User: A tyrosine on a strand, with an arginine nearby, marks the site this nanobody faces on an archaeal PIN domain-containing protein.

Target: MTDYYVFDTYALIEIIKGNENYLPYTNSRIVITSFILAELCYLSIRLYGNKKAYEYVDKYSGFVKGINKEIIKDAMNFRYTNIKKKMSIADCIGYILAKKLSIKFLTGDKEFKNLPNVEFVK

Starting nanobody: EVQLVESGGGLVQPGRSLTLSCAASGFAESDMIMGWYRQAPGKQRELVAAIEGVRLLYADSVKGRFTISRDNAKNSIYLQMNSLRPEDTALYYCAAWNSKEGDFYWGQGTQVTVSS

Folding the sequences together gives this model.
């Protein structure tokens, strides 16, 4: 089953760019956080300008799911425990959300490659 | 407090049917995504079916054989399992997710065993 994933920002950008390695995931149910949406907006401004970036924010905003304080606490403890791996706040929150939901975190970040509940795609 | 109570599990022969039920209590929120997960011995828990509003989702391994439904008046969801196979043997969990607040709830599970 491939239908729910928590997407990182890189995965969203690669889908926008048409990366063939992401074709299997284009019909999956997308879960993101407000942190991922913010990163998408900023990176899209840099790549495509404000008009396109706001269109992508509008397109993906409906996939934003809430996170509770326990997810935040667990994610920041996870980040600190793995401080040498330089994992972003957004990725750690996304990974812990995916773990809590028993679904996979879709990422191209090698630091997550060998963790449970990760779908690694480059 | 949210409680999810599954029922309807049991031992059945291959090709037979079962219906699982999940009664929810401790909330009245209409925005809960609800679903069924299963965990076979030695395997990771996997999503089997989910209902999000009017949208239904099924694992590929159960599509066409299992049907999820919801009765909002009874705060219940159901899983109709037809054409059962030995690989469907697992502990089946009801789950509920408040996707706006991020709270997630699990039942204790009901065992389904499919054997000849």
């Amino acid at each position: 089953m491939t239908d729910y994933y928590v997407f990182d920002t890189y995965a969203l950008i690669e889908i926008i760019k048409g990366n063939e390695n992401y074709l299997p995931y284009t019909n999956s149910r997308i879960v993101i956080t407000s942190f991922i949406l913010a990163e998408l907006c900023y990176l899209s401004i840099r790549l495509y300008g404000n008009k396109k970036a706001y269109e992508y924010v509008d397109k993906y905003s409906g996939f934003v799911k809430g996170i509770n304080k326990e997810i935040i606490k667990d994610a920041m403890n996870f980040r600190y425990t793995n401080i040498k791996k330089k994992m972003s706040i957004a990725d750690c929150i996304g990974y812990i959300l995916a773990k809590k939901l028993s679904i996979k975190f879709l990422t191209g970040d090698k630091e997550f490659k060998n963790l449970p509940n990760v779908e690694f795609v480059k | 407090e949210v409680q999810l109570v599954e029922s309807g599990g049991g031992l059945v022969q291959p090709g037979r049917s079962l219906t699982l039920s999940c009664a929810a209590s401790g909330f009245a929120e209409s925005d809960m995504i609800m679903g069924w997960y299963r965990q076979a011995p030695g395997k990771q828990r996997e999503l089997v079916a989910a209902i999000e509003g009017v949208r239904l989702l099924y694992a590929d391994s159960v599509k066409g054989r299992f049907t999820i439904s919801r009765d909002n008046a009874k705060n219940s969801i159901y899983l109709q399992m037809n054409s059962l196979r030995p690989e469907d043997t697992a502990l089946y969990y009801c789950a509920a997710w408040n996707s706006k607040e991020g709270d997630f709830y699990w039942g204790q599970g009901t065992q389904v065993t499919v054997s000849s």

How do the two meet?

Reply: Every structure and effect described here is a prediction, with no binding measurements behind it. Numbering runs sequentially along each chain rather than following an antibody scheme.

That tyrosine, target Tyr4, lies against binder Leu47 and Leu57 and hydrogen-bonds to binder Glu52, which also forms salt bridges with target Arg29 and Lys65. In CDR3, Trp97 rests on target Val31, Lys65 and Leu101, while the residues after it hydrogen-bond to target Gly66 and Asn68.

User: What does L57S do in CDR2?

Reply: Predicted binding is stronger, and this mutant becomes the current lead. Leucine lies against target Asp3, Tyr4 and Arg29, whereas serine hydrogen-bonds to Arg29. A small hydroxyl probably suits this partly charged patch better. Binder Arg45 also gains a hydrogen bond to target Ser102.

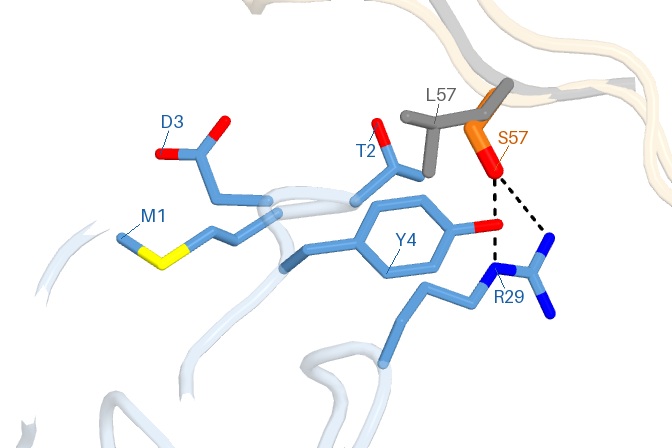
L57S, with the old side chain in gray, the new one in orange, and target Met1, Thr2, Asp3, Tyr4 and Arg29 in blue. Here and below, any dashes link polar atoms that lie close in one sampled model; the text goes by what most predictions agree on, which may be fewer bonds.

User: And E101L in CDR3?

Reply: Predicted binding is essentially unchanged, so the current lead stays. Both residues only graze target Gly66, Ile67 and Asn68, so leucine seems to find nothing to bury itself against. A new backbone hydrogen bond between binder Asp60 and target Met1 brings no net gain.

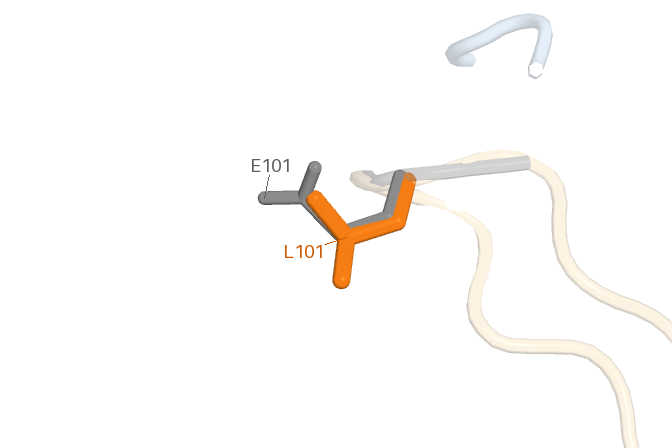
E101L, with no target residue close enough to be drawn.

User: What about G102Y, next door?

Reply: It is predicted to bind far worse. The backbone of binder Gly102 hydrogen-bonds to target Asn68, but with tyrosine no reliable complex emerges. The loop may need glycine's small size or its unusual backbone angles.

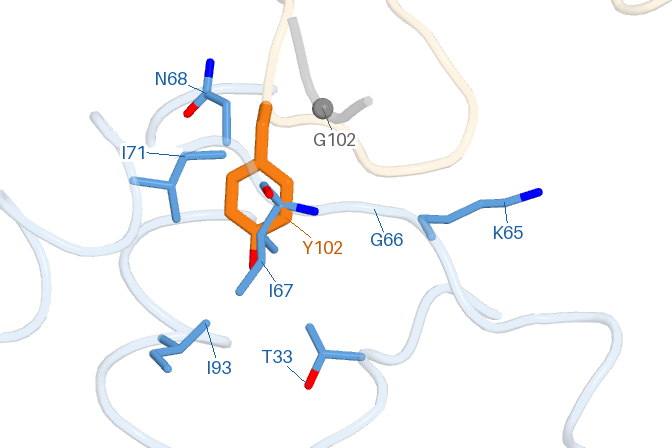
G102Y laid onto the current lead's pose, near target Lys65, Gly66, Ile67, Asn68 and Ile71.

User: How does A59D fare?

Reply: It is expected to reduce affinity sharply. Binder Ala59 just brushes target Asp3, and the mutant cannot be placed on the target with confidence. Repulsion between neighboring carboxylates is a plausible cause.

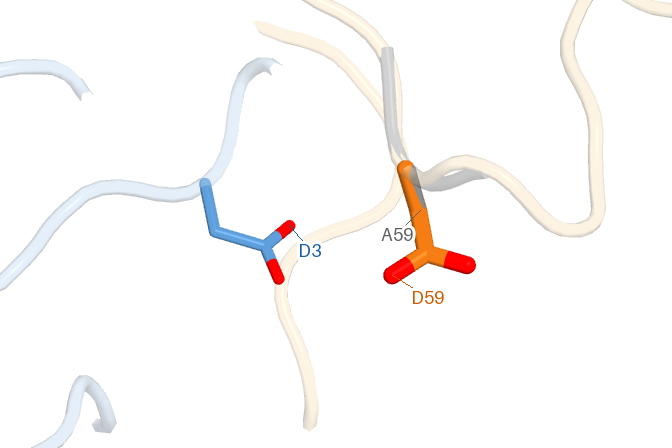
A59D laid onto the current lead's pose, beside target Asp3.

User: And G102F?

Reply: Predicted binding is much weaker. Where glycine's backbone bonds to target Asn68, phenylalanine leaves no dependable binding mode. Since it behaves like tyrosine, the hydroxyl is unlikely to be the problem, which points to bulk or lost flexibility.

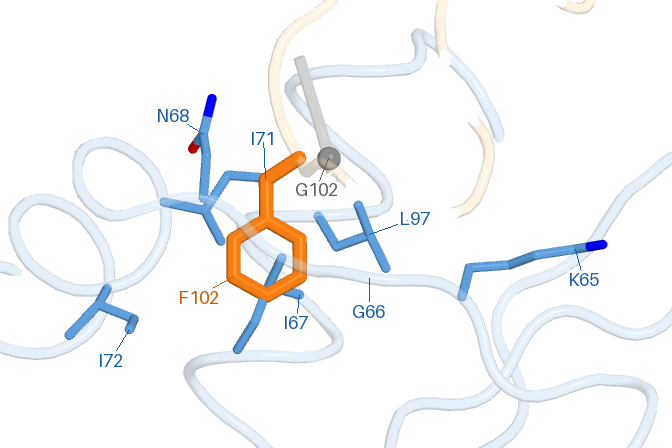
G102F overlaid on the current lead's pose, with target Lys65 through Asn68, Ile71, Ile72 and Leu97.

User: What happens with Y58T?

Reply: The mutant is predicted to bind about as well, and is not kept. Binder Tyr58 hydrogen-bonds through its backbone to target Thr2, while threonine only skims Met1, Thr2 and Asp3. Binder Arg45 loses its bond to target Ser102, and binder Asp60 comes near the like-charged target Asp3. The contacts don't explain why this costs so little.

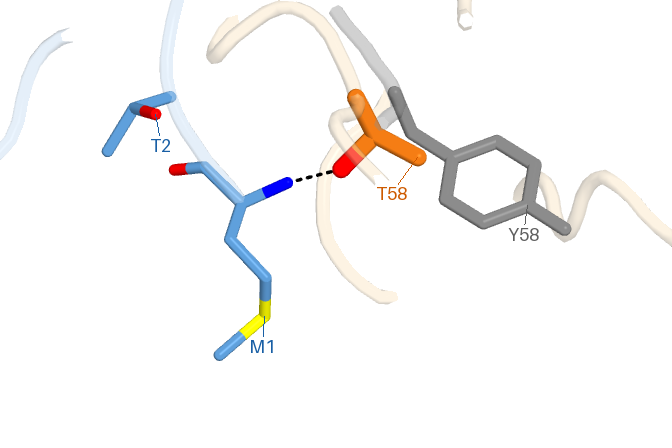
Y58T beside target Met1 and Thr2.

User: How about D103Q?

Reply: This is expected to hurt. Binder Asp103 hydrogen-bonds to target Asn68, which glutamine hardly reaches. The shorter carboxylate may be better placed to accept a bond from that amide. The bonds from binder Arg45 and Ser57 to target Ser102 and Arg29 also disappear.

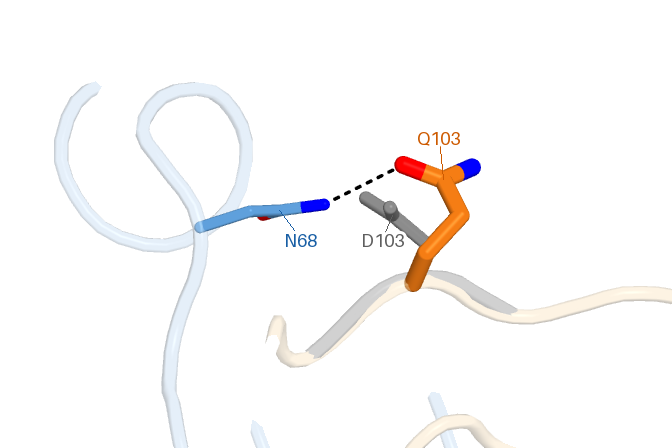
D103Q beside target Asn68.

User: What does W97M do?

Reply: Predicted binding is greatly reduced. Tryptophan spans target Val31, Lys65 and Leu101, and the methionine mutant has no convincing docked arrangement. A thin, flexible chain probably cannot cover this largely nonpolar surface as the broad indole does.

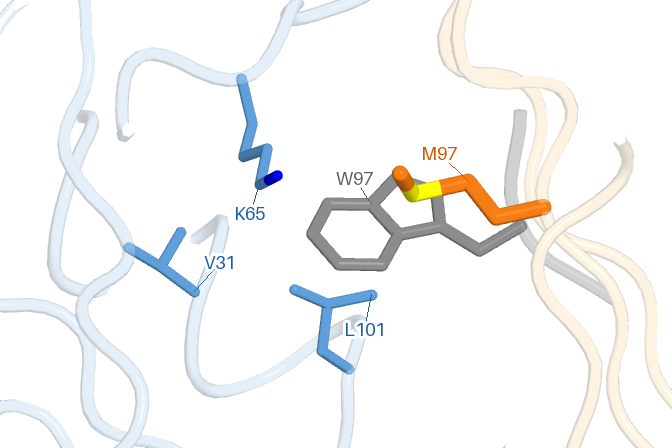
W97M laid onto the current lead's pose, with target Val31, Lys65 and Leu101.

User: And S57Y together with Y58Q?

Reply: The pair is predicted to bind worse. Binder Tyr57 leans on target Thr2 and Tyr4 in place of serine's bond to Arg29, and binder Gln58 loses the backbone bond to Thr2. Binder Leu47 and Arg45 also lose their contacts with target Tyr4 and Ser102. The new packing apparently fails to repay these losses, though neither mutation can be blamed alone.

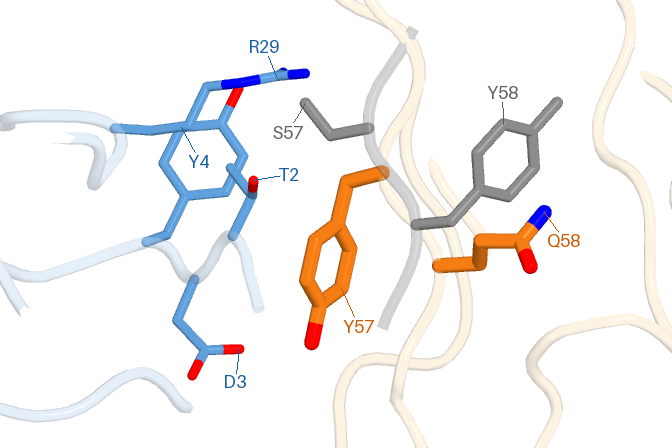
S57Y and Y58Q with target Thr2, Asp3, Tyr4 and Arg29.

User: What about E52P with S57E?

Reply: Predicted binding is far weaker, with no trustworthy complex. In the current lead, Glu52 bonds to target Tyr4 and pairs with Lys65, while Ser57 bonds to target Arg29. Proline removes that carboxylate and may distort CDR2, but its effect cannot be separated from that of S57E.

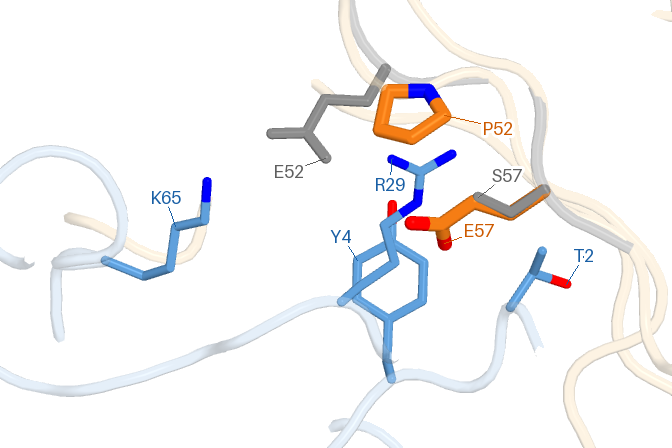
E52P and S57E overlaid on the current lead's pose, with target Thr2, Tyr4, Arg29 and Lys65.

User: And E101T with F104V?

Reply: Together they are expected to enhance affinity greatly, and both join L57S in the current lead. Binder Glu101 only grazes the target loop, whereas Thr101 makes a backbone-to-backbone hydrogen bond with target Asn68. Binder Val104 rests on target Leu101, as phenylalanine does. The compact, branched residues may help CDR3 settle against the target, but neither is tested alone.

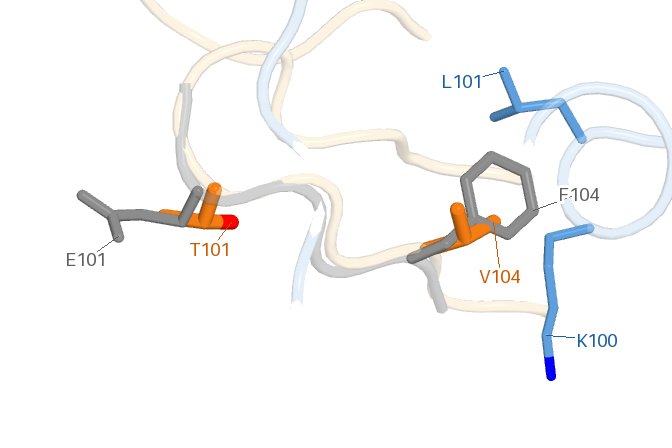
E101T and F104V with target Lys100 and Leu101.

User: What does S57D do from there?

Reply: Predicted binding is reduced. Serine now hydrogen-bonds to target Arg29 and the Thr2 backbone, and touches Thr2 and Tyr4. Aspartate keeps the packing but trades those bonds for a salt bridge to Arg29 and a bond to Tyr4. Meanwhile, binder Glu52, Leu56 and Ser99 lose contacts with target Tyr4, Arg29 and Lys65, respectively. The disturbance seems to outweigh the new charge pair.

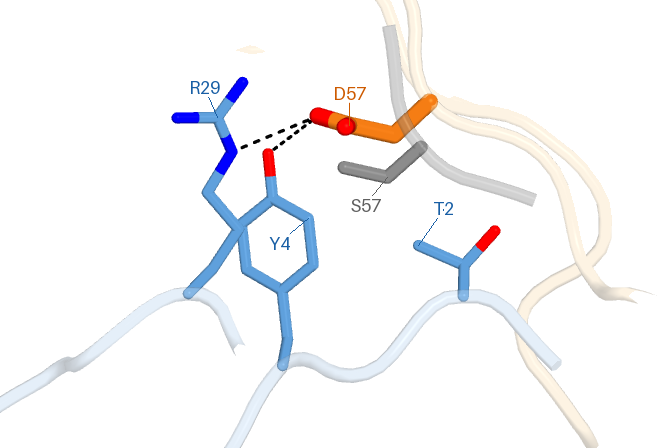
S57D with target Thr2, Tyr4 and Arg29.

User: How do S57Q and W97D fare together?

Reply: They are expected to hurt badly. Serine's hydrogen bonds and tryptophan's cover of target Val31, Lys65 and Leu101 give way to a complex too uncertain to interpret. Given W97M, losing the indole is a likely cause, although glutamine may contribute.

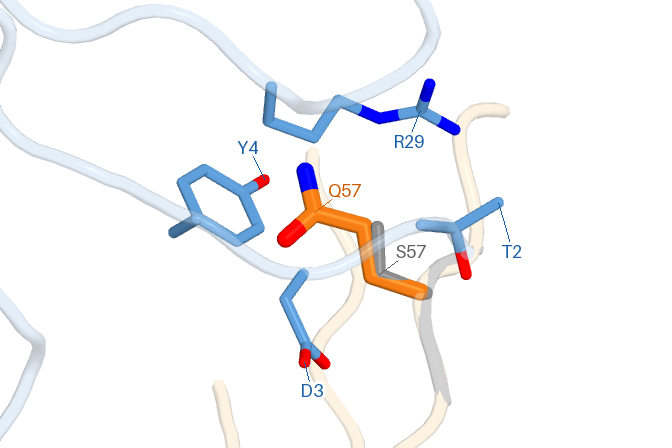
S57Q laid onto the current lead's pose, with target Thr2, Asp3, Tyr4 and Arg29.

User: And S57R with S99V?

Reply: This mutant is predicted to bind much worse. Binder Arg57 lies against target Tyr4 and Arg29, replacing serine's hydrogen bonds with adjacent positive charges. Target Arg29 gains a salt bridge with binder Glu52 but loses its bond to the binder's Leu56 backbone. Binder Val99 preserves serine's contacts with target Lys65 and Gly66, so repulsion is the likelier, though unproven, explanation.

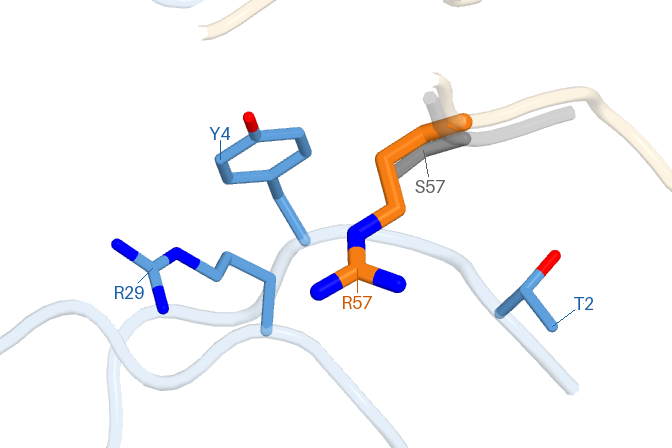
S57R with target Thr2, Tyr4 and Arg29.

User: What about K100L with T101L?

Reply: A large loss of affinity is expected. Binder residue 100 scarcely meets target Gly66 either way, while leucine at 101 gives up threonine's backbone bond to target Asn68 and only skims the loop. Side chains can influence backbone shape, which may be at work here, but either mutation could contribute.

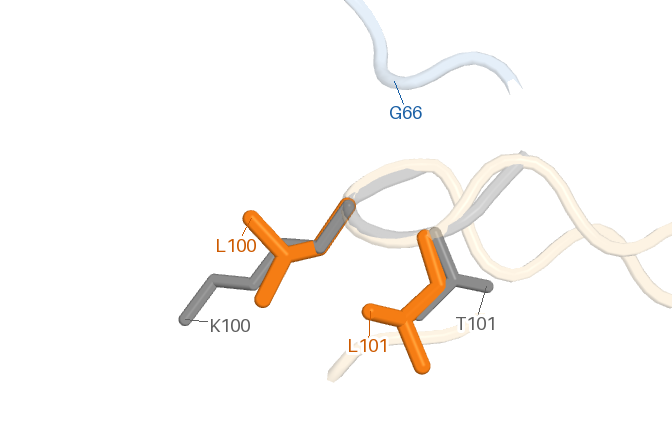
K100L and T101L near target Gly66.

User: What does E29V do in CDR1?

Reply: Predicted binding is improved, and the mutation enters the current lead. Neither glutamate nor valine makes lasting contact with the target, so the contacts don't explain the gain. An indirect effect on loop shape or charge is possible.

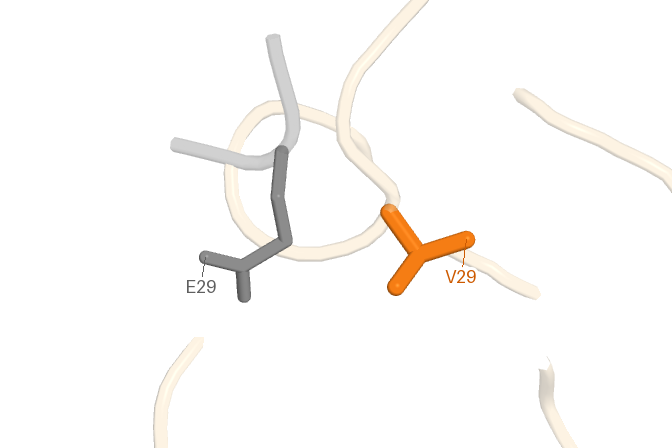
E29V, with no target residue close enough to be drawn.

User: And G102R?

Reply: Predicted binding is far weaker. Binder Gly102 now sits lightly against target Gly66, Ile67, Asn68 and Ile71, and arginine yields no credible placement. As with the aromatic residues, there may be too little room or too much backbone strain.

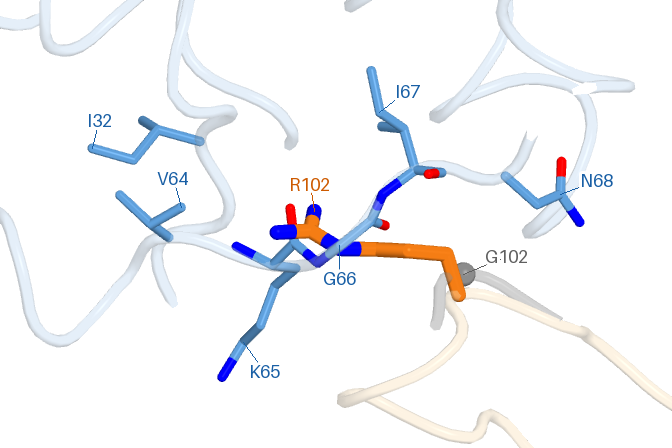
G102R overlaid on the current lead's pose, with target Ile32 and Val64 through Asn68.

User: Which design is best overall?

Reply: The one carrying E29V, L57S, E101T and F104V. It is predicted to bind far better than the start, with a confidently modelled interface.

Final nanobody: EVQLVESGGGLVQPGRSLTLSCAASGFAVSDMIMGWYRQAPGKQRELVAAIEGVRLSYADSVKGRFTISRDNAKNSIYLQMNSLRPEDTALYYCAAWNSKTGDVYWGQGTQVTVSS

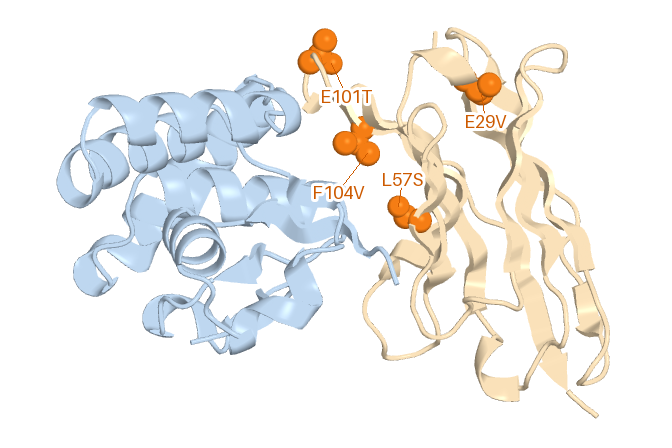
The final complex, with the target in pale blue, the binder in pale orange and the side chains that differ from the start as orange spheres.

User: What does this target want from a binder?

Reply: The predictions favor a broad aromatic, binder Trp97, over target Val31, Lys65 and Leu101, flanked by well-placed polar contacts. In CDR2, that means Glu52 facing target Tyr4 and Lys65, and a small, neutral Ser57 bonding to target Arg29. In CDR3, it means backbone bonds from Ser99 and Thr101 to target Gly66 and Asn68, with Asp103 also reaching Asn68. Binder Thr101 and Val104 are favored as a pair, and Val29 is preferred to glutamate for reasons that remain unclear.

On the binder, the predictions argue against large side chains in place of Gly102, an acid at 59 beside target Asp3, bulk or charge at 57, and removing the ring at 97.